Nanobody substitutions against a bacterial 3-beta hydroxysteroid dehydrogenase

The surface that this nanobody covered on bacterial 3-beta hydroxysteroid dehydrogenase was mostly helical, with small alanines set among larger hydrophobic and polar side chains. Every structure and outcome here was computed, and none was confirmed by experiment.

The target sequence was: MGRLDNKVAVVSGGANGIGRAVCSRFVEEGAKVIIADVKEETGNEFVSEIGGAASFYKLDVRNKEEWAQLAAHTFALHGKFDILVNNAGILSTTNRQSIEHVDIDQWRAVQSVNVEGVFLGCQTAVLSMKEAGGSIINMSSVAGLIASPGIVAYGASKGAVRQLTKSVAVDCARKGYKIRCNSIHPGYIETELGRDSMNLGGGDPEENYRSRIALTPMGEAGAPTDIANAALFLASSEAKHVTGAELVVDGGLTAV

The starting nanobody was: QVQLQESGGGLVQAGGSLRLSCAASGSDFRIEGFGWYRQAPGKEREFVAGIDDNGIIGYADSVKGRFTISRDNDTVYLQMNSLKPEDTAVYYCAAVALDRSGGITPSVYWGQGTQVTVSS

A model of the two together, with the target as the first chain:
């Protein structure tokens, strides 16, 4: 029997990267999974790969109506809504993001996806889960814990997600809702977003990688499956007393 | 407000078939999907099958391959084949709609239920 048997999970940004690994890991553990993403072609290909326990739903996380429709769809298709992973996020739409250079349109684009998208997801999840309970997992970053001066819009957004997680957790607990809410804080993970963040300033990609990994005590980037395993724990009944927590998965980066 | 009326229940021998139907009515609502649930004596209500507005279908593992959900406008059906004594329950039709009177939330509206009894 799997650790998520009979659970129904929604994973935003689930078509690739960390979200894809989370979807796969949850299916392996017995969940029904809705892969929620704007990338319809990629998402449908992924459903074909992992089979009948997964389905795709087109979701722009910035759209309140689409969140409500997704929740209704989840209830109609599976009869419940147990787990939300707020994983959708963007690093940048264009150039360098140091405080001197980030423009207001780039700033707003990042916040609308990374902060407002998580806010709408949390609101939808609480409204859907307040009777039966559930688990909300918000993808933050080490950039929400420590300084990232080359990506100030992204870092600010992940700090906001960190704080929002605690507020949702405490509010649900005090109201007697059986809803837990936790954040995961990845370090350098081998994904397109991770590689993009390393190379924003230009230069040799291999040297950029080595210099960033040199800061990680374990000496290598994490894999998407490392984050998926953290999400699995937080989604499972093994984490029944874990709420408002920050689960750092960074190879020791922020411990020093 | 959604009003739901089930029909088609009854007594049947093991291995037999029944077809349940459920008609939905109500003013000024938008139904995102329909489902069938059941509740056996002494047990909690459990999901059986569902169909969304786009025709996407989900089944509980215990009925997959034996039950078929379908929809024609505001009527939803459950064809139940190869019935077993453990399928004995009160079957409820459900409609999932968005409640827009406050925050937008999914709500499940329930019918009165229809008894299905499968004798061994």
């Amino acid at each position: 029997m799997g650790r998520l048997d009979n659970k129904v999970a929604v994973v935003s940004g689930g078509a690739n990267g960390i979200g894809r690994a989370v979807c796969s890991r949850f299916v392996e553990e017995g969940a029904k999974v809705i892969i929620a993403d704007v990338k319809e072609e990629t998402g449908n290909e992924f459903v074909s790969e992992i089979g009948g326990a997964a389905s795709f739903y087109k979701l722009d996380v910035r759209n309140k109506e689409e969140w409500a429709q997704l929740a209704a769809h989840t209830f109609a298709l599976h009869g419940k809504f147990d787990i939300l992973v707020n994983n959708a996020g963007i690093l940048s739409t264009t150039n360098r993001q140091s405080i001197e250079h980030v423009d207001i349109d780039q700033w707003r684009a990042v916040q609308s996806v990374n902060v407002e998208g998580v806010f709408l997801g949390c609101q939808t999840a609480v409204l859907s889960m307040k009777e039966a309970g559930g688990s909300i997992i918000n993808m933050s970053s080490v950039a929400g814990l420590i300084a990232s001066p080359g990506i100030v819009a992204y870092g600010a957004s992940k700090g906001a997600v960190r704080q929002l997680t605690k507020s949702v957790a405490v509010d649900c607990a005090r109201k007697g809702y059986k809803i837990r809410c936790n954040s995961i804080h990845p370090g350098y993970i081998e994904t397109e977003l991770g590689r993009d963040s390393m190379n924003l300033g230009g230069g040799d990609p291999e040297e950029n990688y080595r210099s960033r990994i040199a800061l990680t005590p374990m000496g290598e980037a994490g894999a998407p499956t490392d984050i998926a395993n953290a999400a699995l724990f937080l989604a499972s009944s093994e984490a029944k007393h874990v709420t408002g927590a920050e689960l750092v998965v960074d190879g020791g980066l922020t411990a020093v | 407000q959604v009003q739901l009326q089930e029909s088609g229940g009854g007594l049947v021998q093991a291995g037999g078939s029944l077809r349940l139907s459920c008609a939905a009515s109500g003013s000024d609502f938008r139904i995102e999907g329909f489902g069938w649930y059941r509740q056996a004596p002494g047990k909690e209500r459990e999901f059986v099958a569902g169909i969304d507005d786009n025709g996407i279908i989900g089944y509980a593992d215990s009925v997959k391959g034996r039950f078929t959900i379908s929809r024609d406008n505001d009527t939803v059906y459950l064809q139940m084949n190869s019935l077993k004594p453990e399928d004995t329950a009160v079957y409820y039709c459900a409609a999932v709609a968005l409640d827009r009177s406050g925050g937008i939330t999914p709500s499940v509206y329930w019918g009165q239920g229809t008894q299905v009894t499968v004798s061994s």

Residues were numbered sequentially along each chain, without an antibody scheme. At the start, the binder's CDR3 laid V96, L98 and P106 against target A68, A71, A72, F75 and A76, and T105 against target L127. In CDR1, E32 touched target A72. In CDR2, D52 hydrogen bonded to target H73 and I56 met target L77, while framework F47 covered target L77, H78 and G79. Each variant was made from the best design so far, called the template.

1. The first variant changed I to T at position 104 in CDR3, and computed binding went up. Isoleucine had only grazed target A68 and L127, and the smaller, more polar threonine only grazed target K64, so the contacts did not explain the gain. This variant became the template.

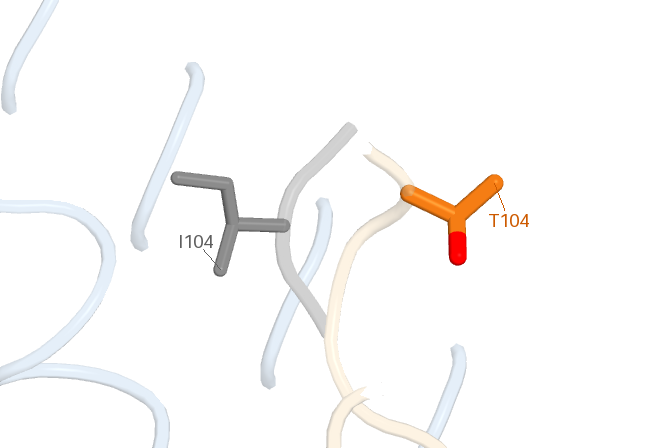
I to T at position 104, with the old side chain gray and the new one orange; target residues, blue in the close-ups, were too distant to draw here. In every panel, a dashed line is a polar contact in that particular model; the text follows the consensus of the predictions, so the two can differ.

2. F to M at position 34 in CDR1 and P to V at position 106 in CDR3 together came out far ahead in the prediction. Neither residue at position 34 kept a steady contact with the target. In the template, proline had rested on target A68, whereas valine lay against target A71, A72 and F75, and binder D52 gained contact with target L77. A branched hydrocarbon plausibly suited that nonpolar patch, although the two effects were not separated. Both substitutions were kept.

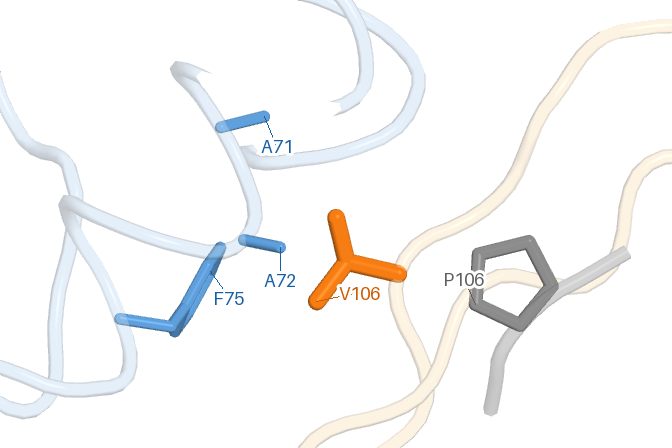
P to V at position 106 beside target A71, A72 and F75, with the old binder overlaid on the new pose.

3. With T to L at position 104, computed binding stayed about level. Threonine by now sat against target A68, and the longer leucine also reached target K64 and E65. However, binder V106 lost target F75, which may have offset the added packing. The template was unchanged.

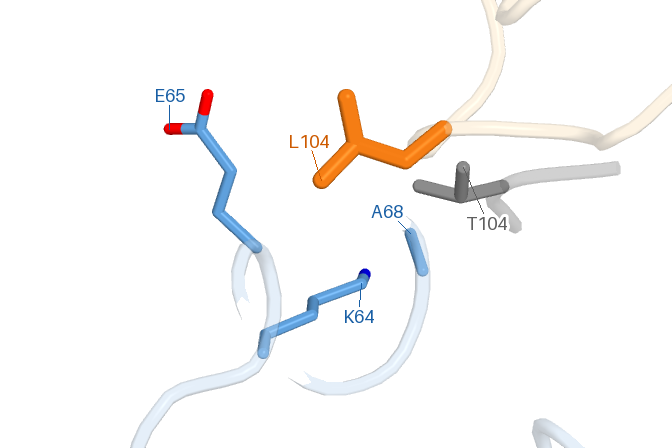
T to L at position 104, with target K64, E65 and A68.

4. G to I at position 103 in CDR3 was favored by the calculation. Glycine, lacking a side chain, had scarcely reached target L127, while isoleucine settled against target Q123. Glutamine has methylene groups beneath its polar tip, and these may have offered a packing surface. I103 was carried forward.

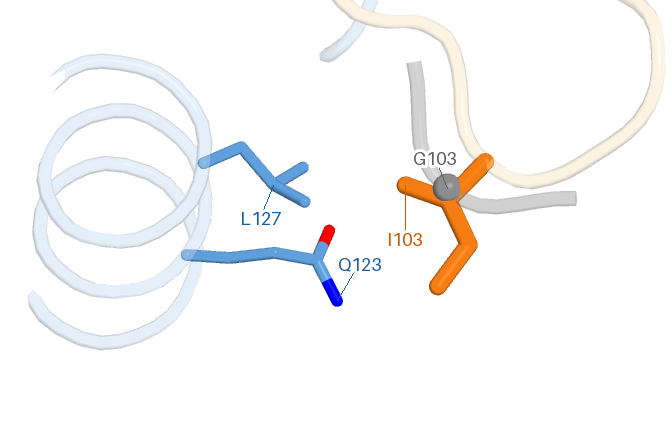
G to I at position 103, with target Q123 and L127.

5. After V to S at position 106, computed binding went down sharply. Valine had covered target A71, A72 and F75, but serine met target A68 in a shifted pose. Binder E32 moved from target A72 to A68, and binder F47 and D52 lost target L77. New contacts, including a salt bridge from binder R45 to target E131, did not compensate. A small hydroxyl side chain probably matched the nonpolar patch poorly, and valine stayed.

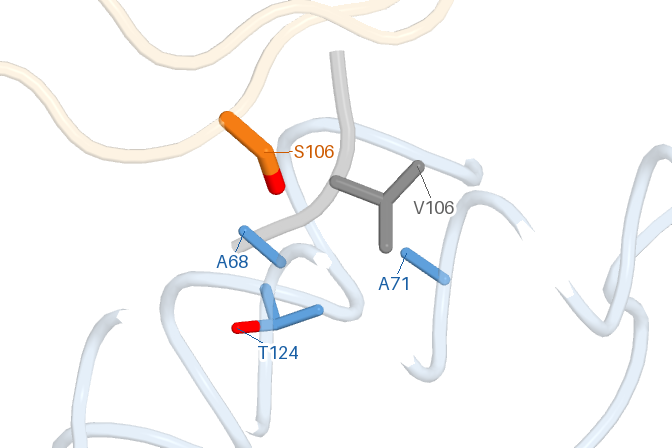
V to S at position 106 beside target A68, A71 and T124, with the old binder overlaid on the new pose.

6. The pair of G to F at position 50 in CDR2 and L to F at position 98 in CDR3 came out behind in the prediction. Glycine had just brushed target A76, and its replacement pressed on target F75 and A76. Binder position 98 went from target A68 and A72 to K64, E65 and A68. The pose moved, giving binder R30 a salt bridge to target E65 but taking binder F47 and D52 off target L77. Either ring may have been too bulky, and neither was kept.

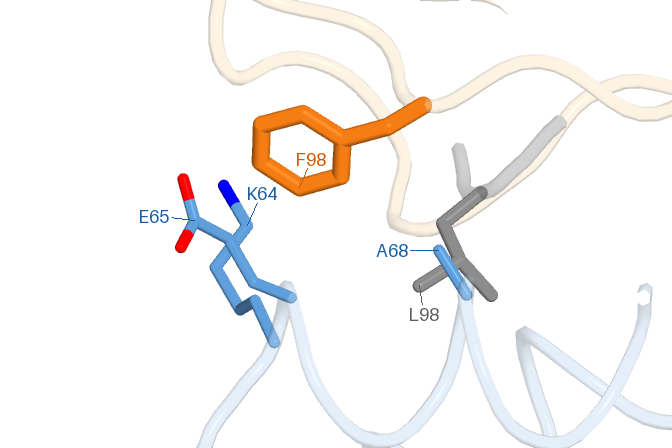
L to F at position 98 beside target K64, E65 and A68, with the old binder overlaid on the new pose.

7. G to V at position 58 in CDR2 was strongly disfavored by the calculation. Glycine had hardly touched target L77, while valine packed against target L77 and H78, so the contacts alone did not account for the loss. The site may have needed glycine's small size or backbone freedom. The template retained G58.

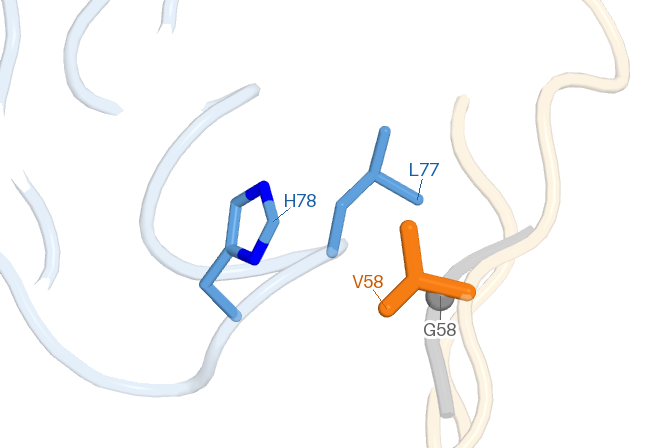
G to V at position 58, with target L77 and H78.

8. Combining G to F at position 33 in CDR1 with R to K at position 100 in CDR3 sent computed binding far down. In the template, glycine had skimmed target A76 and arginine had formed a salt bridge with target E65. The variant could not be placed reliably, leaving its contacts unknown. Since lysine preserved the charge, crowding by the ring seemed the likelier cause, though this was not isolated. Both were dropped.

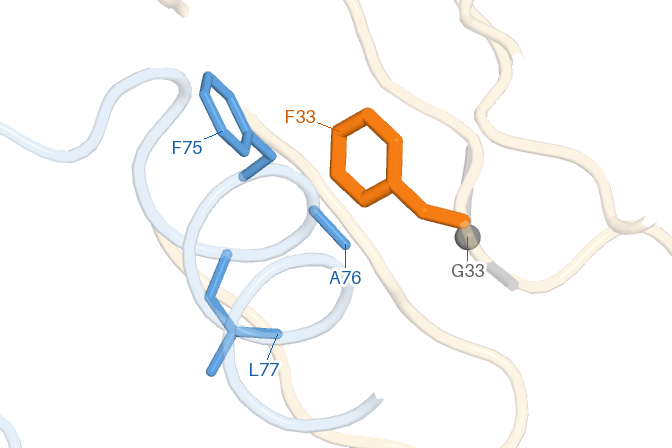
G to F at position 33 near target F75, A76 and L77, with the variant overlaid on the template's pose.

9. I to L at position 56 in CDR2 made little difference to the prediction. Both isomers leaned on target L77, apparently supplying similar hydrophobic surface despite their different branching. Isoleucine remained.

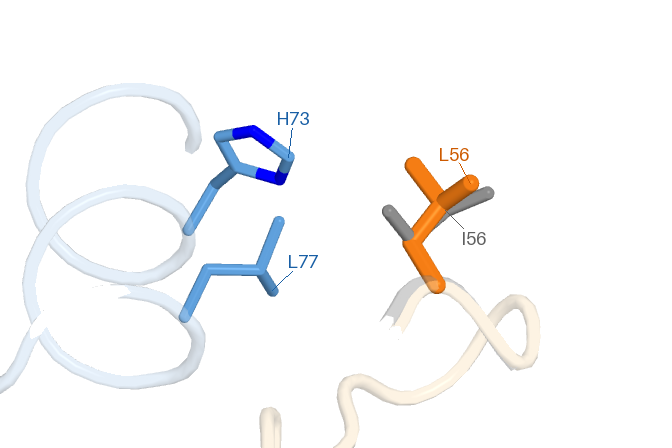
I to L at position 56, with target H73 and L77.

10. A variant with I to T at position 57 in CDR2, V to I at position 96 in CDR3 and V to P at position 106 came out far behind in the prediction. Binder position 57 stayed at the fringe of target L77, but positions 96 and 106 both let go of target F75. Binder R100 also lost its salt bridge, and binder T104 lost target A68. Uncovering the aromatic ring may have contributed, but no single substitution could be blamed. The template stood.

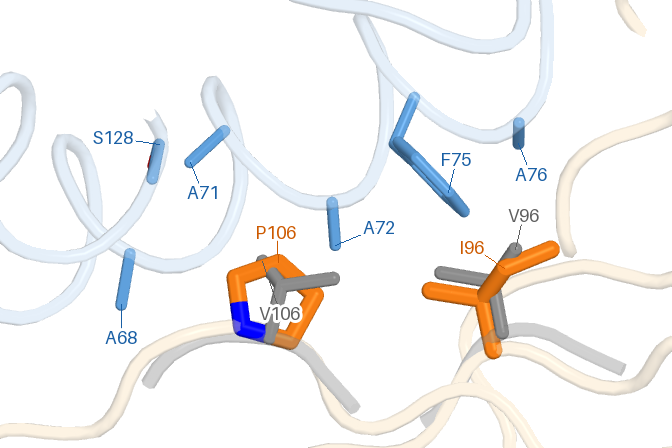
V to P at position 106 and V to I at position 96, with target residues including A71, A72, F75 and A76.

11. G to R at position 50, I to W at position 103 and T to V at position 105 were together heavily disfavored by the calculation. The old residues had lightly touched target A76 and packed against target Q123 and L127, respectively. No dependable pose emerged for comparison. Arginine or tryptophan might have been too large to accommodate, and all three were discarded.

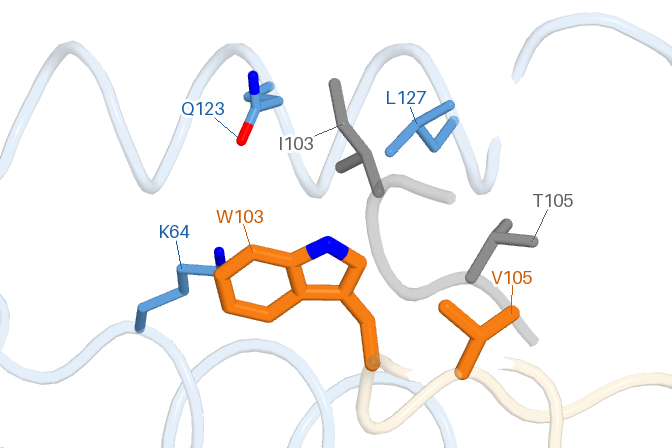
I to W at position 103 and T to V at position 105 near target K64, Q123 and L127, overlaid on the template's pose.

12. With G to I at position 58 and R to E at position 100, computed binding went down steeply. Glycine had lain at the edge of target L77 and arginine had paired with target E65, but the variant's placement was uncertain. Two facing carboxylates could have repelled each other, and a branched residue at binder position 58 had already fared badly alone. Neither substitution was retained.

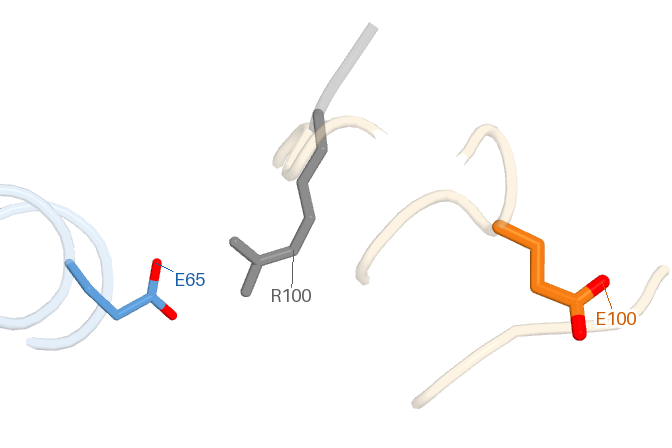
R to E at position 100 near target E65, overlaid on the template's pose.

13. I to V at position 56 with V to I at position 96 came out roughly even in the prediction. Binder V56 kept target L77 and added H73, while binder I96 kept target A72 and F75 and exchanged A76 for A71. Elsewhere, binder D52 lost target L77 and binder L98 lost target A72. These conservative substitutions seemed merely to redistribute packing, and the template was kept.

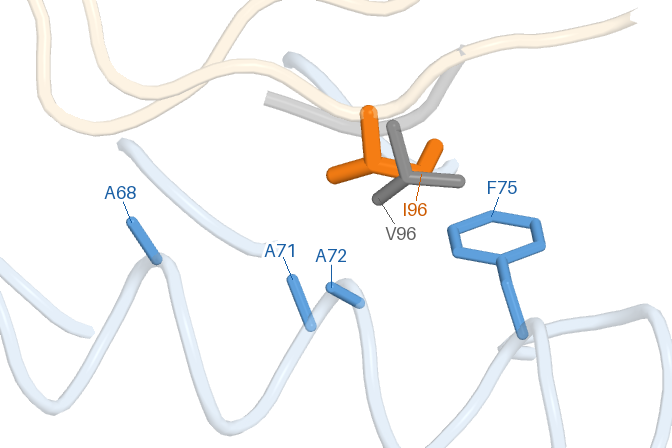
V to I at position 96 beside target A68, A71, A72 and F75, with the old binder overlaid on the new pose.

14. I to K at position 103 was disfavored by the calculation. Isoleucine's packing against target Q123 gave way to a glancing contact with target K64, and the salt bridge from binder R100 to target E65 disappeared. A positive charge near the target's lysine may have unsettled the loop. I103 stayed.

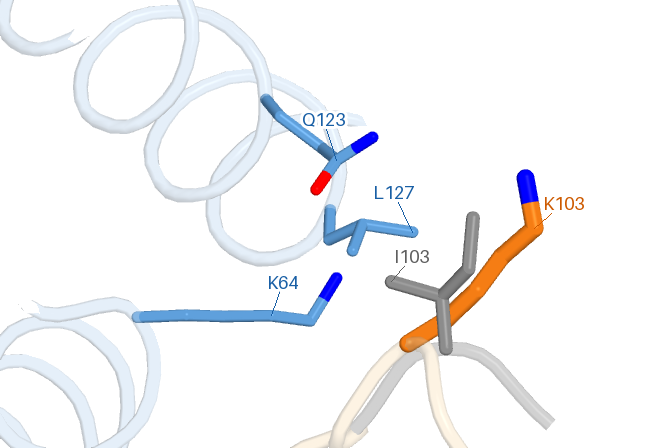
I to K at position 103, with target K64, Q123 and L127.

15. With L to I at position 98, T to L at position 104 and S to V at position 107, all in CDR3, computed binding went up. Binder I98 held target A68 and A72 and added Q69, while binder L104 extended from target A68 to K64 and E65. Binder position 107 had no lasting contact before or after, and binder V96 lost target F75. Broader coverage of the helix may have helped, though L104 alone had been neutral in an earlier template. All three were carried forward.

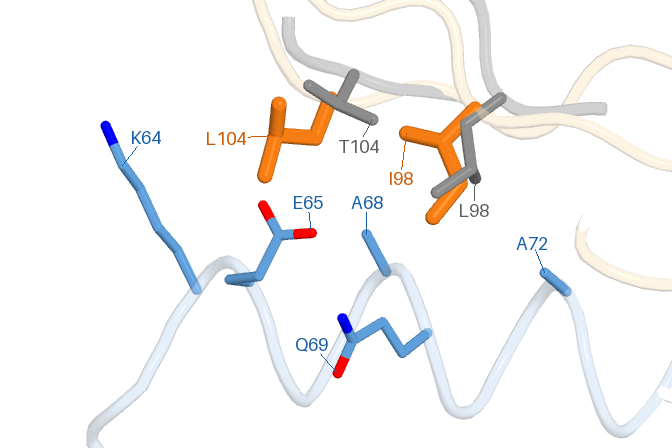
L to I at position 98 and T to L at position 104, with target K64, E65, A68, Q69 and A72.

16. G to T at position 33, I to V at position 51 in CDR2 and V to M at position 96 jointly came out far behind in the prediction. Threonine pressed on target A72 and A76 where glycine had made only faint contact, and binder position 51 stayed marginal to target A76. Methionine traded target A72 and A76 for F75. Binder D52 and I56 lost target L77, and binder I98 lost target A72, suggesting that extra bulk had pried neighbors away. The variant was set aside.

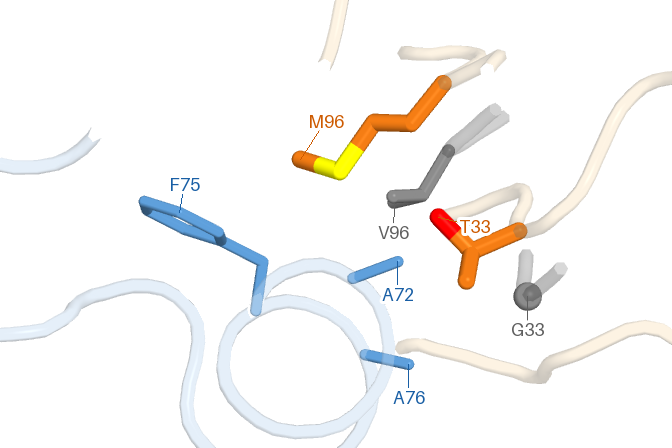
V to M at position 96 and G to T at position 33, with target A72, F75 and A76.

17. T to Y at position 105 left computed binding essentially unchanged. Threonine had only brushed target L127 in this template, and tyrosine packed against it, yet the added contact brought no evident benefit. Threonine remained.

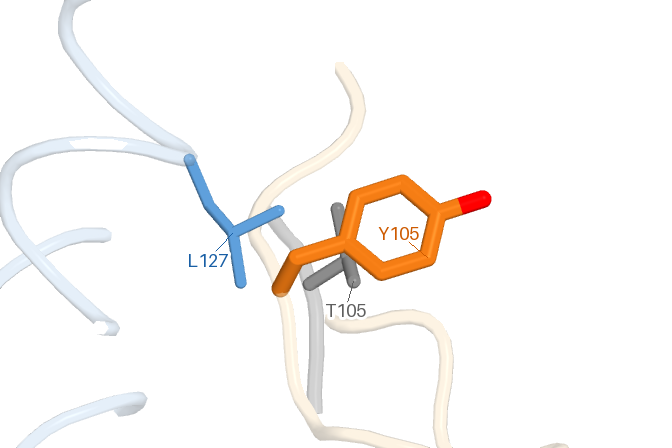
T to Y at position 105, with target L127.

The best design was variant 15, far ahead of the start in the prediction and with a confidently modelled interface. It carried M34, I98, I103, L104, V106 and V107.

Its sequence was: QVQLQESGGGLVQAGGSLRLSCAASGSDFRIEGMGWYRQAPGKEREFVAGIDDNGIIGYADSVKGRFTISRDNDTVYLQMNSLKPEDTAVYYCAAVAIDRSGILTVVVYWGQGTQVTVSS

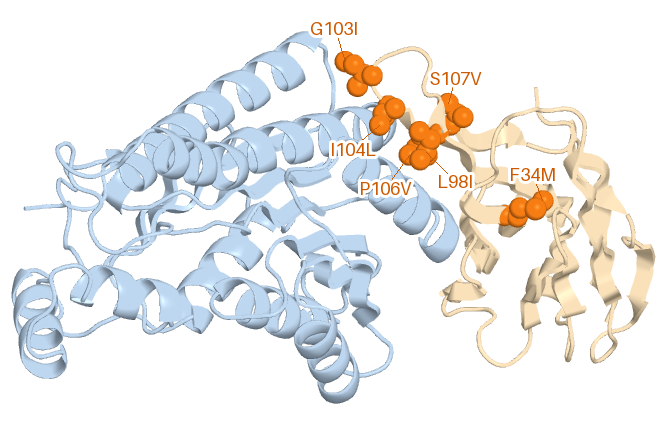
The whole final complex, with the target pale blue, the binder pale orange and side chains differing from the start as orange spheres.

Overall, the predictions favored aliphatic CDR3 side chains along the target's alanine-rich helix. Binder V106 covered target A71, A72 and F75, binder V96 met target A72 and A76, and binder I98 and L104 continued along the helix toward target K64. Binder I103 reached target Q123 and outperformed both glycine and lysine. At the helix's other end, binder Y37, F47 and I56 covered the region of target L77 to G79. Polar contacts completed the interface: binder D52 hydrogen bonded to target H73, and binder R100 and D61 formed salt bridges with target E65 and K32, respectively.

The calculation tolerated similar aliphatic residues at binder positions 56 and 96, but disfavored serine at 106 and valine at 58. Replacing the binder's glycines at 33 or 50, or its R100, also accompanied losses, although only in combinations. What the predictions favored was close hydrophobic packing with those glycines and polar pairs preserved, since extra contact alone did not reliably help.